Side-chain substitutions in a nanobody designed against an ABM domain-containing protein

The target was an ABM domain-containing protein from Hyphomicrobiales, possibly a single domain of it, with the sequence: MQSKVIELVSFSLKPSADPGAFLSDNAAVEAFCRGQEGFVSRRLSRDDNGGWVDCVEWESMEAAQAAAKAIGKAEGVGPWLAAIDMDGLAMRHLTVQAAL

The starting nanobody (VHH), numbered sequentially along its chain, was: QVQLVETGGGLVQAGGSLRLSCAASGRTLSTYVIAWFRQAPGTEREFVALINPLGITKYADSVKGRFVISRDNDKNMAYLQMNSLKSEDTAIYYCGADNRGTGKSRTSAEAYEYWGQGTQVTVSS

Structure prediction before any mutation:
């Protein structure tokens, strides 16, 4: 059995970006995720200070790594990616150790 | 701990090409930002190129259109393809890696936690 993986991506938006447009553009990322083998669930969240976290659950490390490699070329996700301040972007892949 | 080793440097005539490699060990780099910096004698370490975990790239203006950064996460490698080399590209090239997201600009050497020992590139005219 493969261990499930949590992908945590933290970032802020570029100063010029509109958060409302970013959320509208998110539909393309939802479509991408649903089409990826091993996708389980996703929560895109923000804090009060302009910080964002995209938390994605994958069935395996291989699925998480394949999706991270593929999203930059995915159809329609360009505007969503372009809104992100890539200088501050950080990603972690975490193997689930316990779950309810 | 991540260990980074650069290879592929050497002597090349102006207009030529070289491909630098950055091999990582100790940890997989798939979630890291990988960057190349360079330092010529008597200068500060200068940003050259970066590639983040999503495959997004950024280049210094001086190398844009001539250099291409890439990564192969399966082999735990990053690469810098250097084309149309000029004498001003002569430097020691270092690869750096970071996954912390410290808030510092990723075009600043301060943003990177791990560094290789460097590889010399010399472009003769």
């Amino acid at each position: 059995m493969q261990s499930k993986v949590i992908e945590l991506v933290s970032f802020s938006l570029k100063p010029s970006a509109d958060p409302g447009a970013f959320l509208s553009d998110n539909a393309a990322v939802e479509a991408f995720c649903r089409g990826q083998e091993g996708f389980v669930s996703r929560r895109l969240s923000r804090d009060d200070n302009g910080g964002w976290v995209d938390c994605v659950e994958w069935e395996s490390m291989e699925a998480a790594q394949a999706a991270a490699k593929a999203i930059g070329k995915a159809e329609g996700v360009g505007p969503w990616l372009a809104a992100i301040d890539m200088d501050g972007l950080a990603m972690r892949h975490l193997t689930v150790q316990a779950a309810l | 701990q991540v260990q980074l080793v650069e290879t592929g440097g050497g002597l090349v005539q102006a207009g030529g090409s070289l491909r630098l490699s950055c091999a990582a060990s100790g940890r997989t780099l798939s979630t890291y930002v990988i960057a190349w910096f360079r330092q010529a004698p008597g200068t500060e370490r200068e940003f050259v190129a970066l590639i983040n975990p999503l495959g997004i790239t950024k280049y210094a203006d001086s190398v844009k259109g001539r250099f291409v950064i890439s990564r192969d996460n399966d082999k735990n490698m990053a690469y810098l393809q250097m084309n149309s080399l000029k004498s001003e590209d002569t430097a020691i090239y270092y690869c750096g890696a970071d996954n912390r997201g410290t808030g510092k600009s990723r075009t600043s050497a301060e943003a990177y936690e791990y560094w290789g020992q460097g590889t010399q590139v010399t472009v003769s005219s």

All structures and outcomes were computed rather than measured, with each effect obtained by comparing the scores of predicted interfaces.

The first round substituted S to Y at position 105, in the binder's CDR3, and the variant was predicted to bind far worse than the start. The serine had only grazed target D87, and with tyrosine the complex could not be placed reliably. So slight a contact did not explain the loss, although a bulky ring may have disturbed the loop. The starting design remained the incumbent.

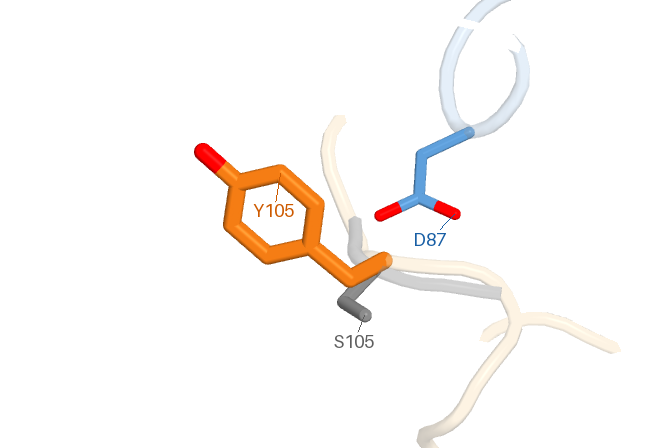
S to Y at position 105 near target D87, overlaid on the earlier pose, with the old side chain gray, the new one orange and target residues blue. The close-ups each come from a single predicted structure, whose polar contacts are dashed; a bond that most other predictions lack is treated as absent in the text.

The second round tested P to A at position 53, in CDR2, which was far inferior by the score and was dropped. Proline had rested against target M91, whereas the alanine variant had no dependable binding orientation. Proline both offers a nonpolar ring and restricts the backbone, and either property may have mattered.

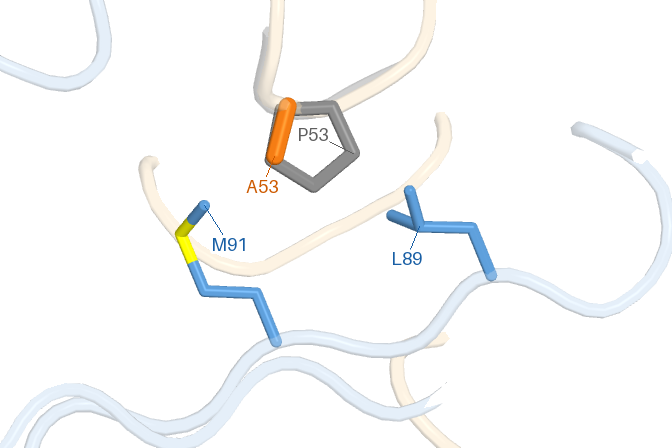
P to A at position 53, overlaid on the earlier pose, with target L89 and M91.

In the third round, L to W at position 54, in CDR2, gave a design predicted to bind far better, and it became the incumbent. Leucine had touched target I71 and M91. Tryptophan kept I71 and gave up M91, but also reached V9, A68, L81, I84 and L89. These nonpolar residues came from strand, helix and loop, suggesting a hydrophobic pocket that the broad indole filled more completely than leucine. In CDR3, binder G103 gained a hydrogen bond between its backbone and that of target D87, while binder R106 came to lie against target M86 and bond to its backbone.

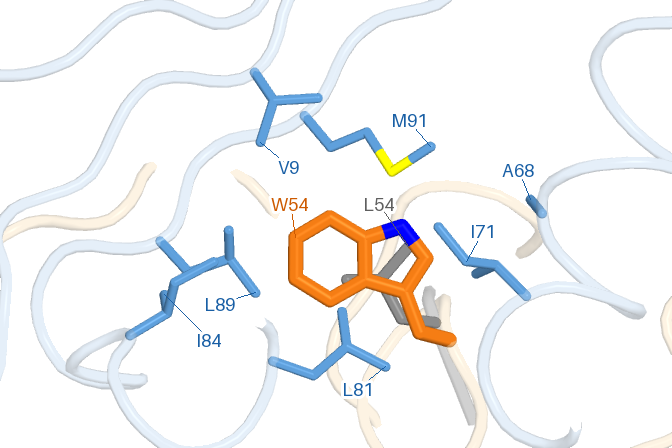
L to W at position 54 among target V9, A68, I71, L81, I84, L89 and M91.

The fourth round introduced K to I at position 104, in CDR3, and the result was far inferior to the new incumbent by the score. Lysine had made only marginal contact with target D87, and the variant yielded no trustworthy complex. A branched, nonpolar side chain may have suited this loop poorly, but the contacts gave no clear cause.

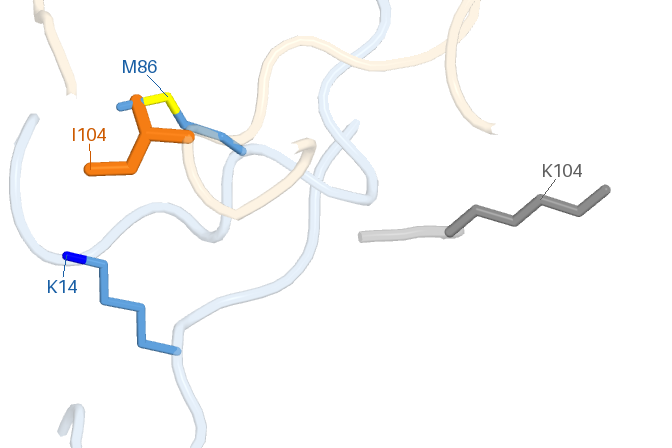
K to I at position 104, overlaid on the earlier pose, with target K14 and M86.

The fifth round combined R to K at position 100 with R to L at position 106, both in CDR3. Predicted binding was far worse. Binder R100 had merely brushed target L89 and A90, but R106 had lain against target M86, hydrogen-bonded to the backbones of M86 and L89, and bonded through its own backbone to D87. The variant could not be positioned with confidence. Because a leucine side chain cannot donate hydrogen bonds, position 106 was the likelier cause, although the substitutions were not separated.

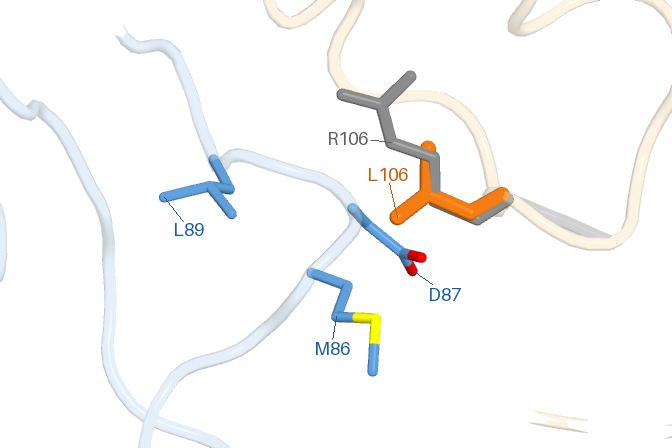
R to L at position 106, overlaid on the earlier pose, with target M86, D87 and L89.

The sixth round paired S to I at position 30, in CDR1, with S to G at position 105, and was inferior by the score. Where S30 had skimmed target Q65 and H93, isoleucine settled against Q65, A68 and K69. Glycine kept the faint contact with target D87, but the bond from binder G103 to D87 disappeared. Added flexibility in CDR3 may have outweighed the new packing, though either substitution could have been responsible.

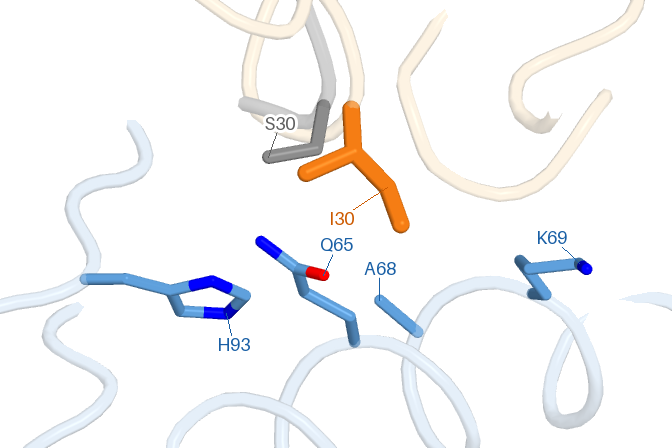
S to I at position 30 with target Q65, A68, K69 and H93.

In the seventh round, N to Q at position 52, in CDR2, was predicted to worsen binding. The longer amide contacted target M86 instead of L89. Binder S30 gained contact with target Q65, and W54 gained target W80 and a backbone hydrogen bond with G72. However, framework residue D74 lost its salt bridge to target K69, and R106 lost its packing against M86. The extra methylene appeared to shift the interface without improving its fit.

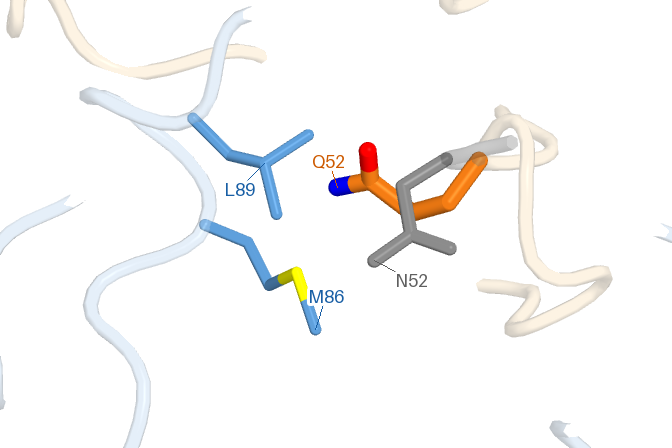
N to Q at position 52 with target M86 and L89.

The eighth round made the substitution K to R at position 58, in CDR2. It was about equivalent by the score and was not retained. K58 had formed a salt bridge with target D87 in the starting design, but had no persistent partner in the incumbent. Arginine found none either, consistent with the neutral result.

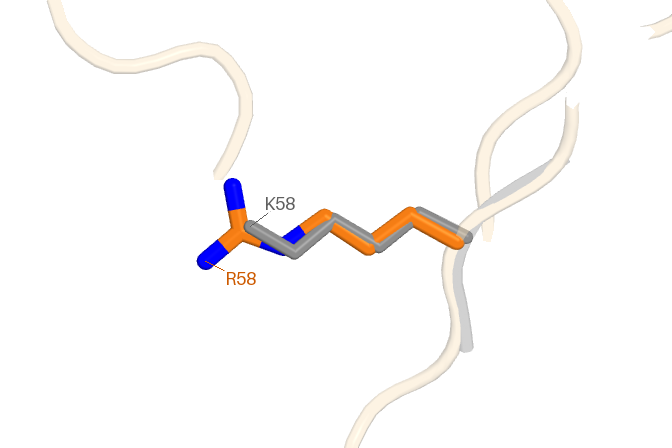
K to R at position 58, with no target residue near enough to draw.

The ninth round applied the same exchange, K to R, at position 104, and the variant was predicted to bind worse. Both side chains only grazed target D87, so the contacts did not account for the difference. Since arginine and isoleucine had both fallen short, positive charge alone seemed insufficient to replace this lysine.

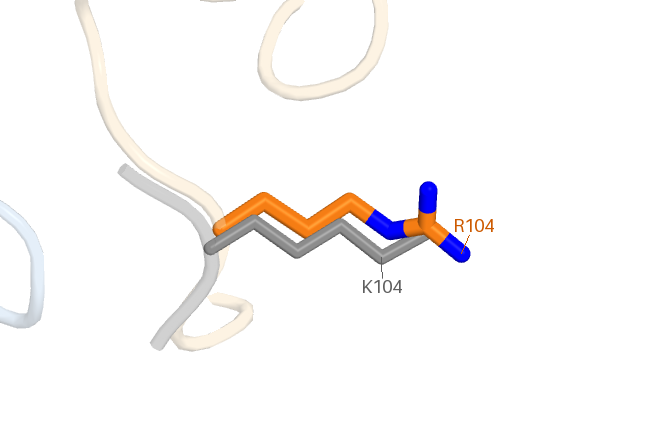
K to R at position 104, with no target residue within drawing range.

The tenth round, G to A at position 101 in CDR3, left predicted binding essentially unchanged, and the incumbent stood. Glancing contacts with target D87, G88, L89 and A90 gave way to equally light ones with S10 and A90. Binder P53 gained target L89 and W54 gained W80 and M86, while G103 lost its bond to D87 and R106 lost its hold on M86. The gains in CDR2 may have offset the losses in CDR3.

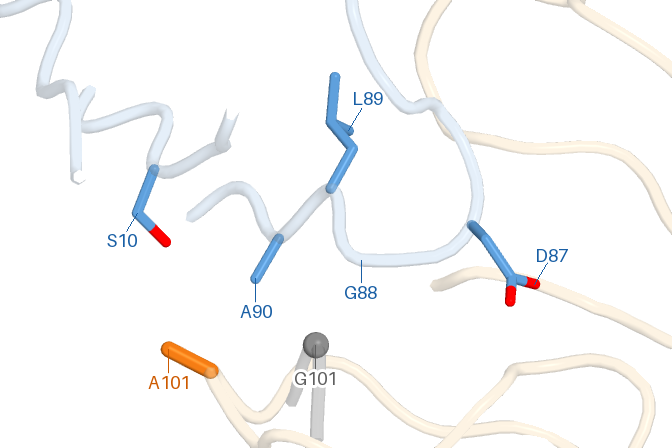
G to A at position 101 with target S10, D87, G88, L89 and A90.

The eleventh round examined W to F at position 54, which proved far inferior by the score. Phenylalanine retained target V9, I71, L81 and L89 and picked up M91, but no longer reached A68 or I84. Binder R106 also ceased to pack against target M86. Together with the leucine result, this implied that the pocket favored the size and shape of the indole, beyond simple hydrophobicity or aromaticity.

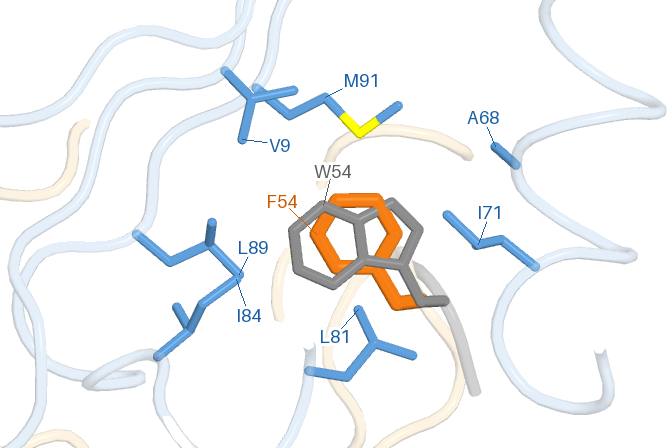
W to F at position 54 among target V9, A68, I71, L81, I84, L89 and M91.

The twelfth round joined N to S at position 52 with R to Y at position 106, giving a design predicted to bind far worse. Serine contacted target M86 in place of L89. Tyrosine preserved the hydrogen bonds to target D87 and L89, but lost arginine's packing and hydrogen bond with M86. New contacts from W54 to target W80 and M91 evidently did not compensate, and the loss could not be assigned to either substitution alone.

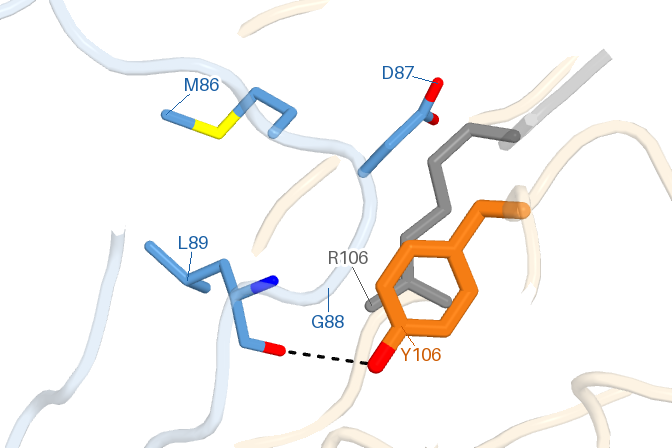
R to Y at position 106 with target M86, D87, G88 and L89.

In the thirteenth round, G to E at position 103 was inferior by the score. Glycine's backbone had bonded to that of target D87, whereas glutamate made no lasting contact, perhaps because it added bulk and negative charge beside an aspartate. Binder W54 gained target W80, M86 and M91, but D74 lost its salt bridge to K69 and R106 disengaged from M86.

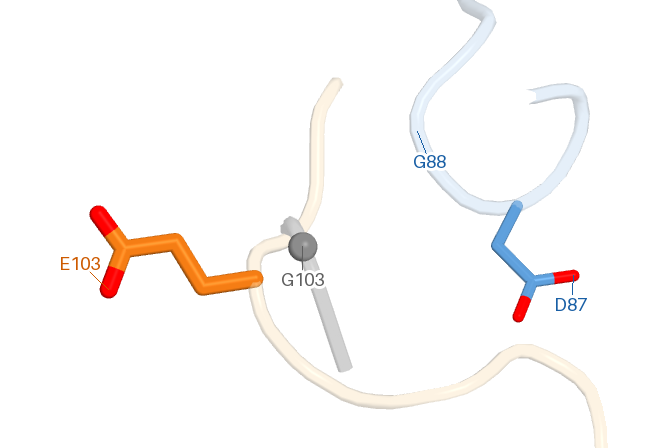
G to E at position 103 with target D87 and G88.

The fourteenth round combined T to S at position 28, in CDR1, with G to Y at position 55, in CDR2. The variant was predicted to bind better and became the incumbent, carrying both forward with W54. Position 28 lost a faint contact with target Q65. Where glycine had made no regular contact, tyrosine lay against helical target residues A68 and K69, whose methyl group and aliphatic stem suit an aromatic face. W54 added target W80, M86 and M91. The salt bridge from binder D74 was lost, as were the hydrogen bonds from G103 to D87 and from R106 to M86. The contacts pointed to tyrosine as the source of the gain, but no variant isolated it.

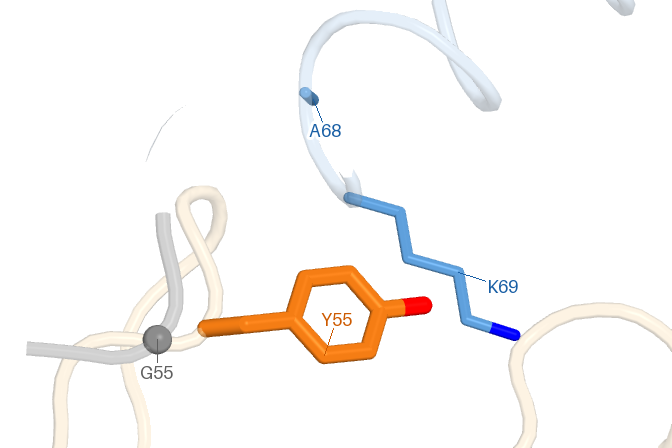
G to Y at position 55 with target A68 and K69.

The fifteenth round tested N to A at position 52, which was far inferior to this incumbent by the score. Both residues scarcely reached target M86. Binder W54 lost M86, while the bonds from G103 to D87 and from R106 to M86 returned. These shifts explained little of so large a drop. As every replacement of N52 had fared worse, the asparagine may have supported the shape of CDR2.

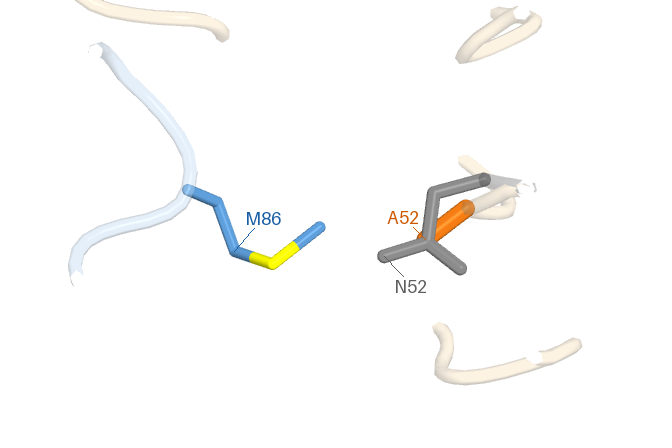
N to A at position 52 with target M86.

The sixteenth round repeated W to F at position 54, now beside Y55, and predicted binding was worse. Phenylalanine held target V9, A68, I71, L89 and M91 but relinquished W80, L81, I84 and M86, although binder G103 regained its bond to D87. The smaller ring again appeared to underfill the pocket.

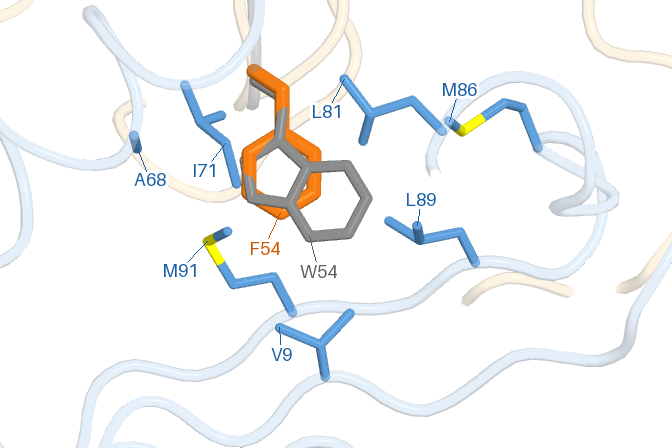
W to F at position 54 among target V9, A68, I71, L81, M86, L89 and M91.

The best design was that of the fourteenth round, carrying T to S at position 28, L to W at position 54 and G to Y at position 55. Its interface was modelled with confidence, and it was predicted to bind far better than the start. Its sequence was: QVQLVETGGGLVQAGGSLRLSCAASGRSLSTYVIAWFRQAPGTEREFVALINPWYITKYADSVKGRFVISRDNDKNMAYLQMNSLKSEDTAIYYCGADNRGTGKSRTSAEAYEYWGQGTQVTVSS

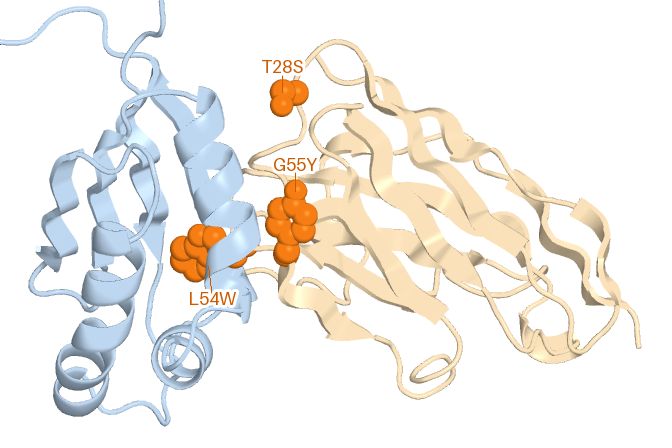
The final complex, with the target pale blue, the binder pale orange and side chains that differ from the start as orange spheres.

Overall, the predictions favored a binder that filled the target's hydrophobic pocket with tryptophan at position 54 and, less certainly, covered target A68 and K69 with tyrosine at 55. Around these, binder T31 met target M91, R92 and H93, P53 met M91, and I56 met L81. Binder R106 supplied hydrogen bonds to target D87 and L89, and arginine appeared preferable there, although it was only replaced in paired substitutions. The predictions also favored keeping N52, K104 and S105 despite their sparse contacts. They disfavored smaller side chains at 54, alanine at 53, an acidic residue at 103 and a bulky ring at 105.